The target is a metal-sulfur cluster assembly factor from Pallidibacillus.

Target sequence: MTIEDKIYEELKFVFDPEFGVSIVDLGYIYQLHVDEQYNVKITMTCISESVQIQDWLKSGVEFAVASVDGIKSVTVELVSEPKWNPSMMKKSIKNELIGIKEK

Starting nanobody, numbered sequentially along the chain: QVQLVESGGGLVQPGGSLRLSCAASGFILEDAEMYWVRQAPGKGPEWLSHMKAYSDKTKYTDSVKGRFTISRDNAKNTLYLQMNSLKPDDTAVYYCVAGSYSLPGKYYWGQGTQVTVSS

The predicted pose of the binder on its target:
């Protein structure tokens, strides 16, 4: 497994508290960069406009990434561009969250 | 019904120690990813420590490594945080948090216990 694969495995356990779904499956992670010295930069978004939820997710991502052996530092940048939309979700999760039309 | 109840907070002098407890009901503690998270006045939450489900594997944020110890007593269904060498910067509300992947993507929170480190 690459270091990037290990980072993503840890990020799967960071959940959006409003949707109850992994931020990886929601498509919140826009960019993951690991330099040669194992400094990590994450660029991510969040659907919620709540500062409390945004801070929760940022801190959770920082903790999860720092938990991977060999990581020297972690920088997490929360961005609003590109604007998040449902097509960024994993397909199986999108079907569950958007719901099923009544028959 | 899942419930987490923290206790053991209080006022302590710098350099002192406290042991926080988190009594769990409605689920088996060993089955969950367990965390301690704190929030200081005017700051965002800080995830401090993690104990993996079905494992003794633990992780800590750098600011508490070597000072804080997470532990679990499965017979009592209780999580602990031993806090040593406390500093004024450790002043916060401390929350026990459970993540259950058998209930996908949900966190369960306690109401928190206040820790105040002051001379």
């Amino acid at each position: 497994m690459t270091i990037e694969d290990k980072i993503y495995e840890e990020l799967k356990f960071v959940f959006d508290p409003e949707f109850g779904v992994s931020i990886v499956d929601l498509g919140y992670i826009y960019q993951l960069h690991v330099d040669e010295q194992y400094n990590v930069k994450i660029t991510m978004t969040c659907i919620s406009e709540s500062v409390q939820i945004q801070d929760w997710l940022k801190s959770g991502v920082e903790f999860a990434v720092a938990s991977v052996d060999g990581i020297k530092s972690v920088t997490v940048e929360l961005v609003s561009e590109p604007k998040w939309n449902p097509s960024m979700m994993k397909k199986s999760i999108k079907n569950e969250l958007i719901g099923i039309k009544e028959k | 019904q899942v419930q987490l109840v923290e206790s053991g907070g209080g006022l302590v002098q710098p350099g002192g120690s406290l042991r926080l407890s988190c009594a769990a009901s409605g689920f088996i503690l060993e089955d969950a990813e367990m965390y301690w998270v704190r929030q200081a006045p005017g700051k965002g939450p800080e995830w401090l420590s993690h104990m993996k489900a079905y494992s003794d594997k633990t992780k800590y944020t750098d600011s508490v490594k070597g000072r804080f110890t997470i532990s679990r007593d499965n017979a009592k269904n209780t999580l602990y945080l031993q806090m040593n060498s406390l500093k004024p910067d450790d002043t916060a509300v401390y929350y026990c948090v459970a993540g259950s992947y058998s209930l996908p993507g949900k966190y369960y929170w306690g109401q928190g216990t206040q820790v105040t480190v002051s001379s």

All structures and binding outcomes described here are computed predictions, not measurements.

The first mutant makes four changes in the binder's CDR3: V97→A, G99→W, Y101→F and K106→N. The starting design has no reliable pose, so the old residues have no contacts to assign. Computationally, this mutant binds far better than the start, and it becomes the current lead. W99 lies against the target's loop residues F15 and G20, N106 also touches G20, and both hydrogen-bond to the G20 backbone. A97 and F101 find no steady partner. A broad indole plausibly suits a loop offering an aromatic ring and exposed backbone, but this mutant alone cannot divide the credit.

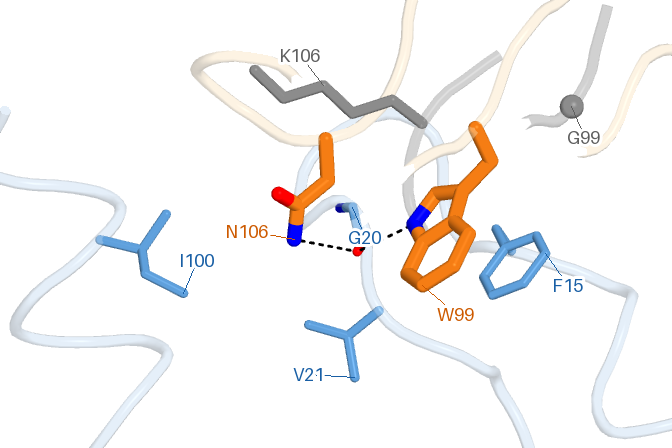
G99→W and K106→N near target F15, G20, V21 and I100, with old side chains in gray, new ones in orange and target residues in blue. These views use one predicted model apiece and draw its polar contacts as dashes; the text goes by what most predictions agree on, which may be fewer bonds.

Y35→R replaces a CDR1 tyrosine that hydrogen-bonds to the backbone of target F13 and rests against F15. The predicted interaction suffers badly, and the current lead stays. The mutant has no dependable pose. Arginine can donate hydrogen bonds, but a flexible, charged chain is probably a poor substitute for a ring beside these phenylalanines.

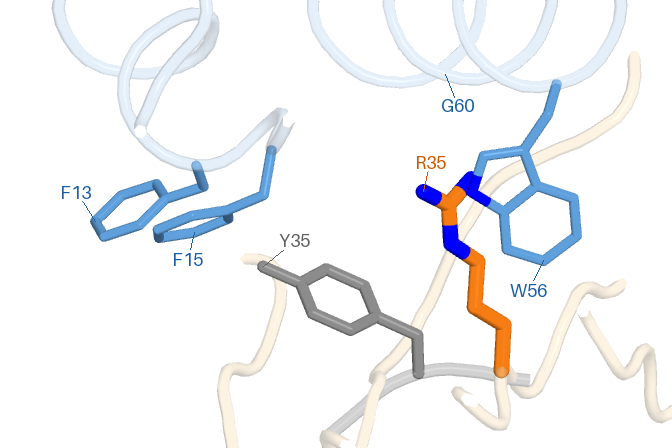
Y35→R with target F13, F15, W56 and G60.

N106→F changes the CDR3 asparagine that touches target G20 and bonds to its backbone. Think of it as a large downgrade to predicted binding. No clear pose remains. Phenylalanine adds bulk and has no side-chain hydrogen bond to offer, and either could matter so close to the target's main chain.

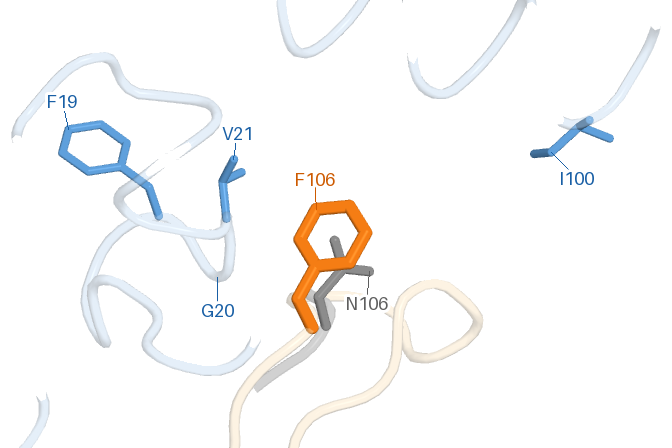
N106→F with target F19, G20, V21 and I100.

E33→D shortens a CDR1 glutamate that lies against target F13. The computed consequence is greatly weakened binding. The mutant no longer settles on the target. Since the charge is unchanged, length is the likely issue: glutamate's extra methylene may supply contact with the ring while holding the carboxylate farther out.

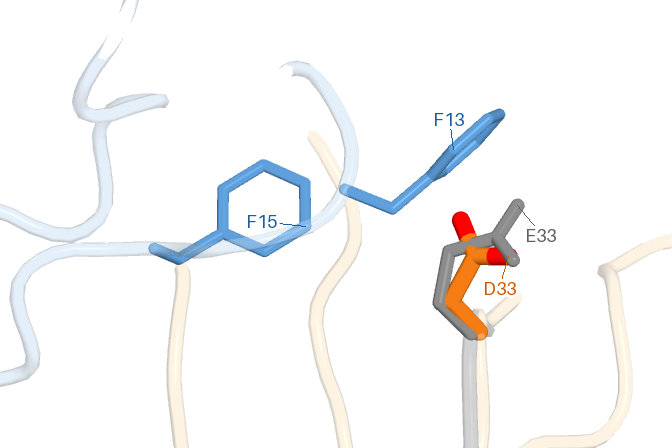
E33→D with target F13 and F15.

E33→V puts a small, branched hydrophobe at the same contact with target F13. In the model, this binder compares very unfavorably with the current lead. Its placement is again uncertain. An aromatic neighbor evidently does not make any nonpolar residue suitable, and valine lacks both the reach and the charge of glutamate.

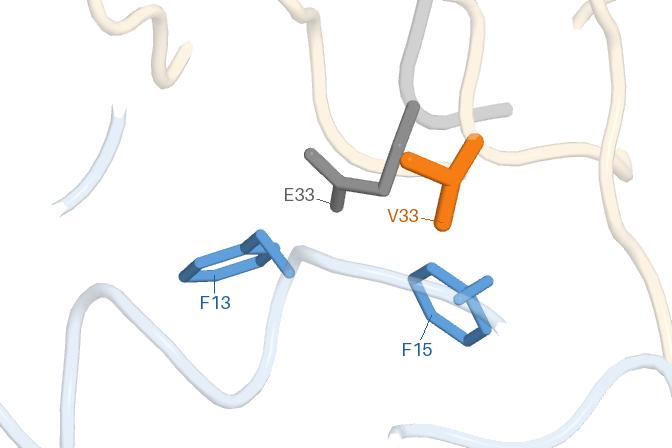
E33→V with target F13 and F15.

The next mutant combines H50→W in CDR2 with W99→F, N106→Q and Y107→W in CDR3. In the current lead, H50 touches target F13 and F63, while W99 and N106 hold the loop around target G20. Y107 rests on target F15 and P17 and hydrogen-bonds to W56. The modelled interaction suffers heavily. No credible pose emerges. Each change resizes a contacting side chain, which may spoil the fit, but none can be singled out.

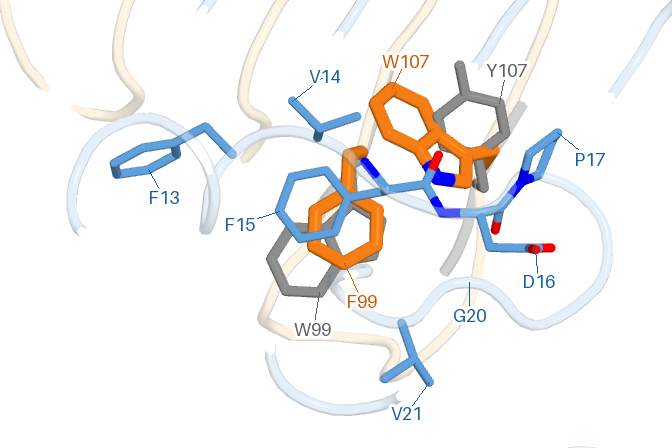
Y107→W and W99→F, laid onto the earlier design's pose, with target F13, F15, P17 and G20.

F101→Y restores the starting tyrosine at a CDR3 position with no steady target contact. This is a clear upgrade to predicted binding, and the mutant becomes the current lead. Y101 has no steady contact either, so the contacts do not explain the gain. The hydroxyl may favor solvent exposure or a useful CDR3 conformation.

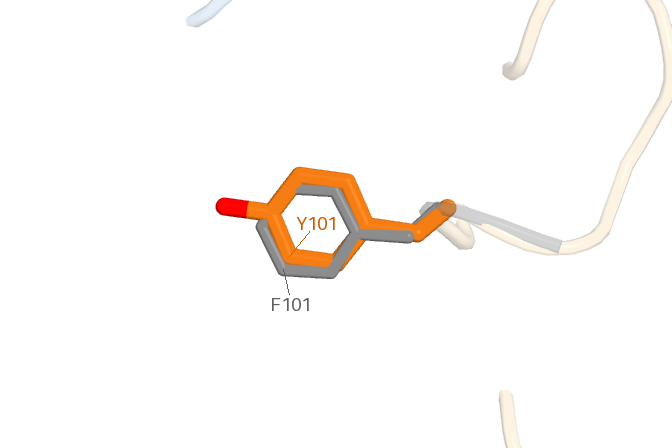
F101→Y, with no target residue close enough to be drawn.

Y35→F, H50→N, A97→M and W99→N come together, spanning all three CDRs. Beforehand, Y35 bonds to the target's F13 backbone and touches F15, H50 meets target F13 and F63, A97 grazes target W56, and W99 holds target F15 and G20. The predicted consequence is weakened binding, so the current lead stands. F35 and N50 now touch only target F63, and M97 reaches W56. N99 touches target F15 and bonds to the F13 backbone, while the binder's W109 trades target P17 for W56. The new contacts apparently fail to repay the lost hold on G20 and the other rearrangements, though no single change can be blamed.

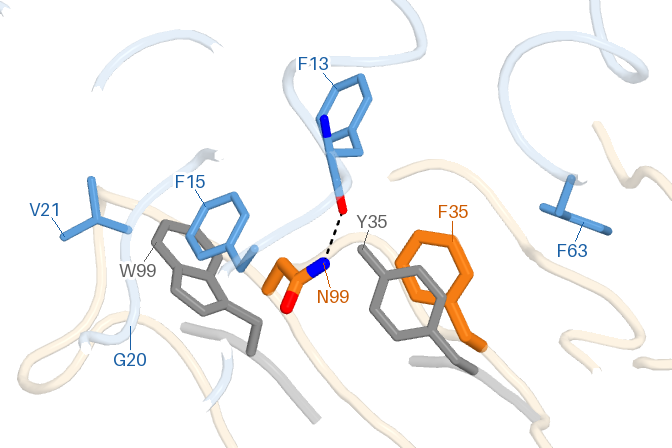
W99→N and Y35→F with target F13, F15, G20, V21 and F63.

E33→N swaps the glutamate against target F13 for a shorter, neutral amide. Computationally, the mutant binds far less well than the current lead. It has no well-defined pose. Aspartate, valine and asparagine are all shorter than glutamate, which makes lost reach a reasonable common explanation.

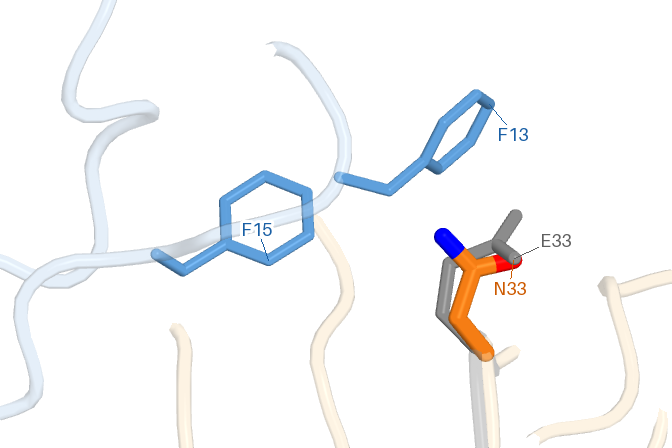
E33→N, laid onto the earlier design's pose, with target F13 and F15.

G105→P changes a CDR3 glycine that only brushes target G20. The predicted interaction benefits, and this mutant becomes the current lead. P105 sits against target G20. The binder's E33 gains target F15, its W99 gains P17, and its framework K65 forms a salt bridge with D69. In exchange, W99 loses its bond to the G20 backbone, N106 its packing against G20, and Y107 its bond to target W56. Proline probably stiffens CDR3 while adding a compact nonpolar surface that can approach a glycine closely. Those hydrogen bonds seem dispensable when the overall fit improves.

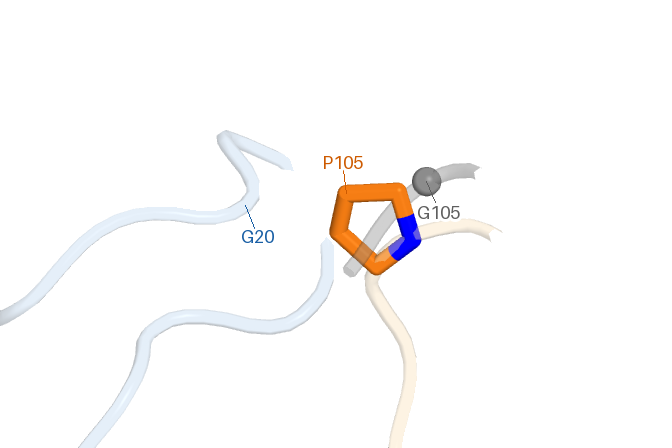
G105→P with target G20.

A97→Y enlarges the alanine at the base of CDR3, which just reaches target W56. It amounts to a major downgrade to modelled binding. Y97 does press against W56, and the binder gains contacts from K59 to the target's S67 backbone, Y101 to F13, and Y107 to the P17 backbone. However, the binder's H50 and K52 both let go of target F13, and E33 loses F15. The large ring probably disturbs the seating around those phenylalanines, at a cost greater than its own contact is worth.

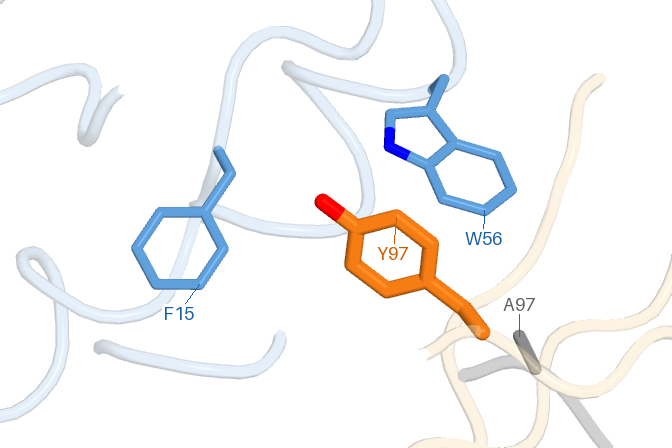
A97→Y with target F15 and W56.

Another mutant carries Y35→D, W99→N, Y101→V and Y107→F. In the current lead, Y35 bonds to the target's F13 backbone, W99 covers target F15, P17 and G20, and Y101 now touches F15. Y107 bonds to the target's F15 backbone and lies against F15, P17 and W56. The computed consequence is much weaker binding. The mutant cannot be placed reliably. Together these changes strip aromatic surface and tyrosine hydroxyls from around target F13 and F15, a likely cause, although their individual shares are unknown.

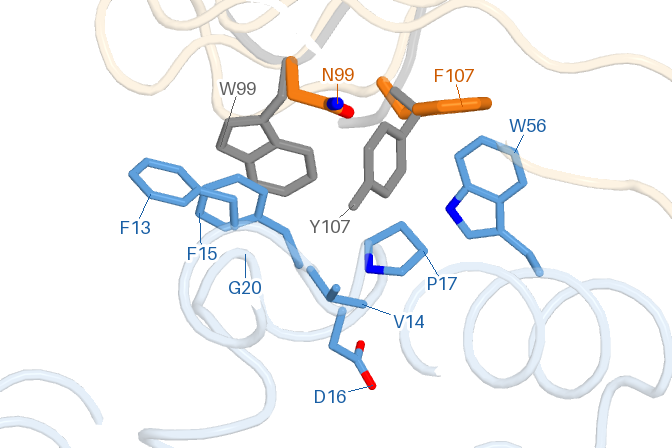
Y107→F and W99→N, laid onto the earlier design's pose, with target F13, F15, P17, G20 and W56.

W99→G returns to the starting glycine, removing the indole that spans target F15, P17 and G20. The binder is predicted to compare very poorly with the current lead. No stable pose is found. This change isolates W99 and supports its role as an anchor, probably because one rigid side chain covers so much of the target loop. Glycine may also loosen CDR3.

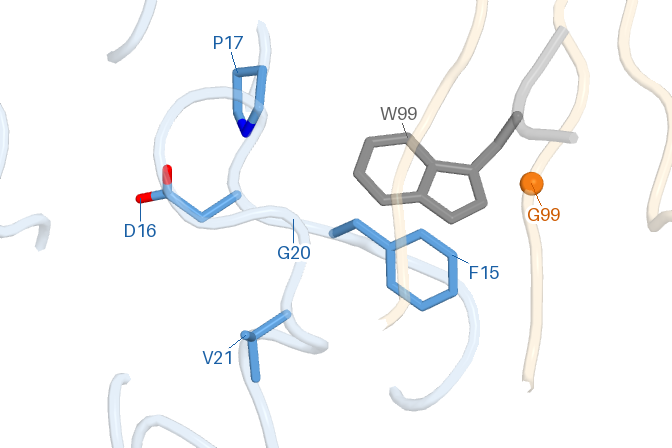
W99→G with target F15, D16, P17, G20 and V21.

E33→N is now made in the lead containing Y101 and P105, where the glutamate touches both target F13 and F15. The modelled interaction suffers severely. This time a pose survives, with N33 keeping F13 but missing F15. The binder's K52 gains a salt bridge with target E10, while its T61 loses target F63. The missing F15 contact fits the idea that reach matters, although lost charge may contribute.

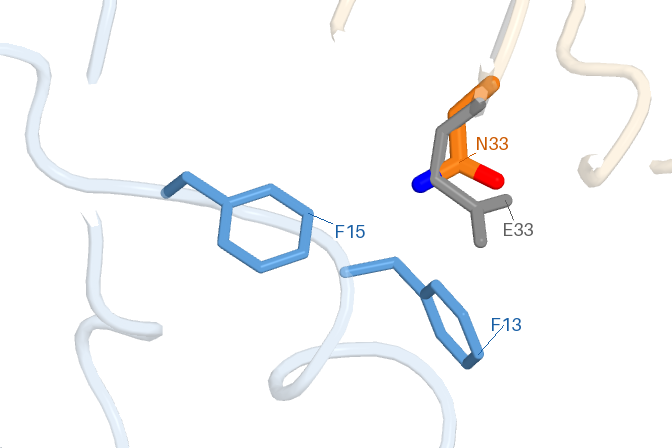
E33→N with target F13 and F15.

Y107→F removes just the hydroxyl from the tyrosine that bonds to the target's F15 backbone and rests on F15, P17 and W56. Think of this as a steep downgrade to expected binding. F107 keeps the ring contacts but loses the hydrogen bond. The binder's W109 gains target P17, but its W99 loses P17, K52 loses F13, and K65 loses the D69 salt bridge. The hydroxyl seems to fix the binder's position in a way that the ring alone cannot.

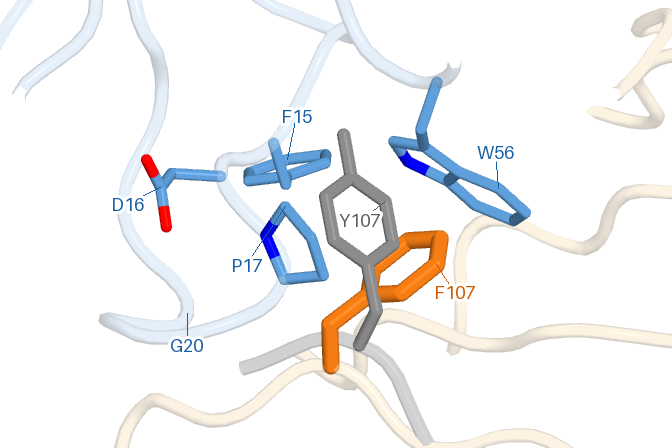
Y107→F, with the old binder laid onto the new pose, and target F15, D16, P17, G20 and W56.

E33→Y, A97→I, N106→S and Y107→G are made together. E33 starts against target F13 and F15, A97 and N106 only skim target W56 and P17 respectively, and Y107 ties into target F15, P17 and W56. The predicted consequence is sharply weakened binding. The pose shifts: Y33 keeps only target F13, I97 meets F15 and W56, and S106 and G107 have no steady partners. The binder's K59 also loses its packing on target E10, K65 its salt bridge, and W99 its contact with P17. Removing Y107 is a plausible contributor, given the cost of losing only its hydroxyl, but the changes are not separated here.

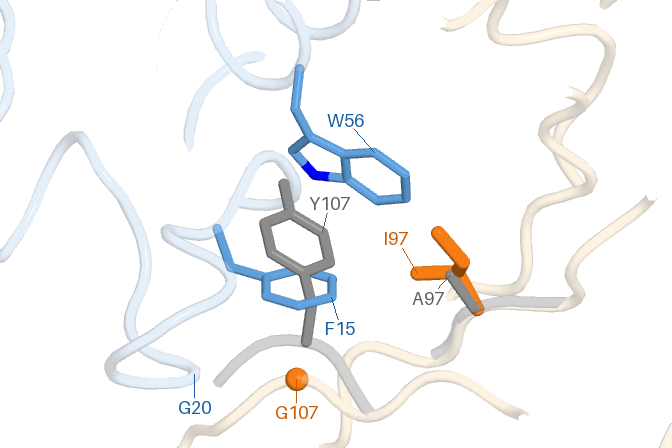
Y107→G and A97→I, with the old binder laid onto the new pose, and target F15, G20 and W56.

Y101→I replaces the CDR3 ring that touches target F15 with a branched aliphatic chain. Computationally, this mutant binds far worse than the current lead. I101 makes no steady contact. The binder's K65 gains a bond to the target's A66 backbone, but T61 loses target F63 and W99 loses P17. Since phenylalanine also trailed tyrosine here, both ring and hydroxyl may matter, perhaps partly by shaping CDR3.

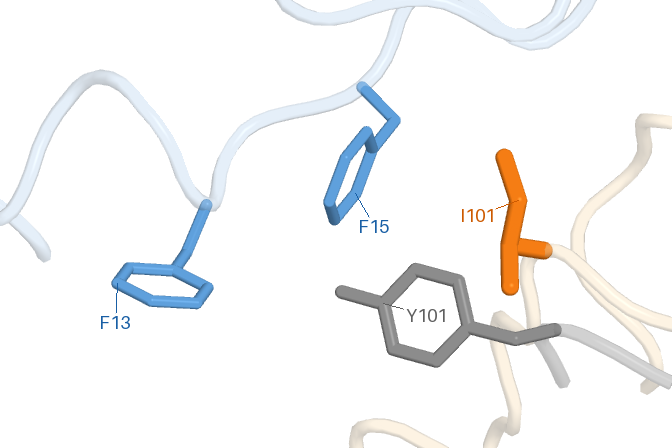
Y101→I with target F13 and F15.

The best design overall is the lead that acquired G105→P. It differs from the start by V97→A, G99→W, G105→P and K106→N, has a confidently modelled interface, and is predicted to bind far better.

Final sequence: QVQLVESGGGLVQPGGSLRLSCAASGFILEDAEMYWVRQAPGKGPEWLSHMKAYSDKTKYTDSVKGRFTISRDNAKNTLYLQMNSLKPDDTAVYYCAAWSYSLPPNYYWGQGTQVTVSS

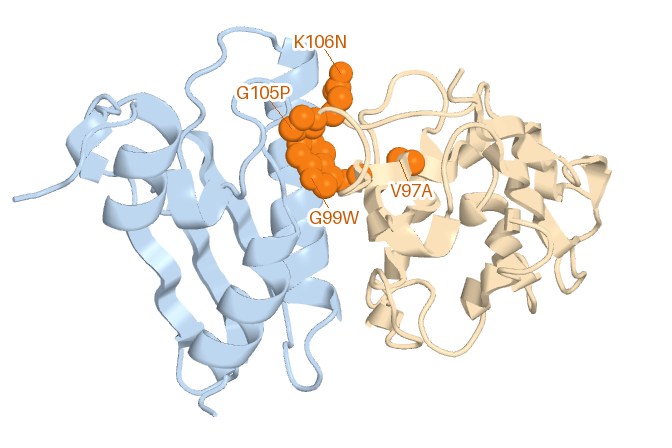
The whole final complex, with the target in pale blue, the binder in pale orange and side chains that differ from the start as orange spheres.

Against this target, the predictions favor a binder that covers helical F13 and the neighboring loop at F15, P17 and G20. On the binder, that means a broad tryptophan at 99, a tyrosine at 107 for both its ring and its bond to the target backbone, and a compact, rigid proline at 105. Tyrosines are also preferred at 35, which bonds to the target's F13 backbone, and at 101. Position 33 favors glutamate, apparently for its reach to both phenylalanines. Small alanine at 97 and polar asparagine at 106 each fare better than a bulky ring.

The rest of the modelled interface is worth preserving, although no single change tests it. The binder's framework V37, P45, W47 and W109 gather around target W56, with P45 and W47 also bonding through their backbones to target S59. Binder H50 and K52 meet target F13, binder W47, H50 and T61 meet F63, and binder K59 and K65 pair with the acidic E10 and D69. The predictions argue against shortening binder residue 33, putting arginine at 35, removing the indole at 99 or the hydroxyls at 101 and 107, and adding bulk that wins a local contact while loosening the hold on target F13 and F15.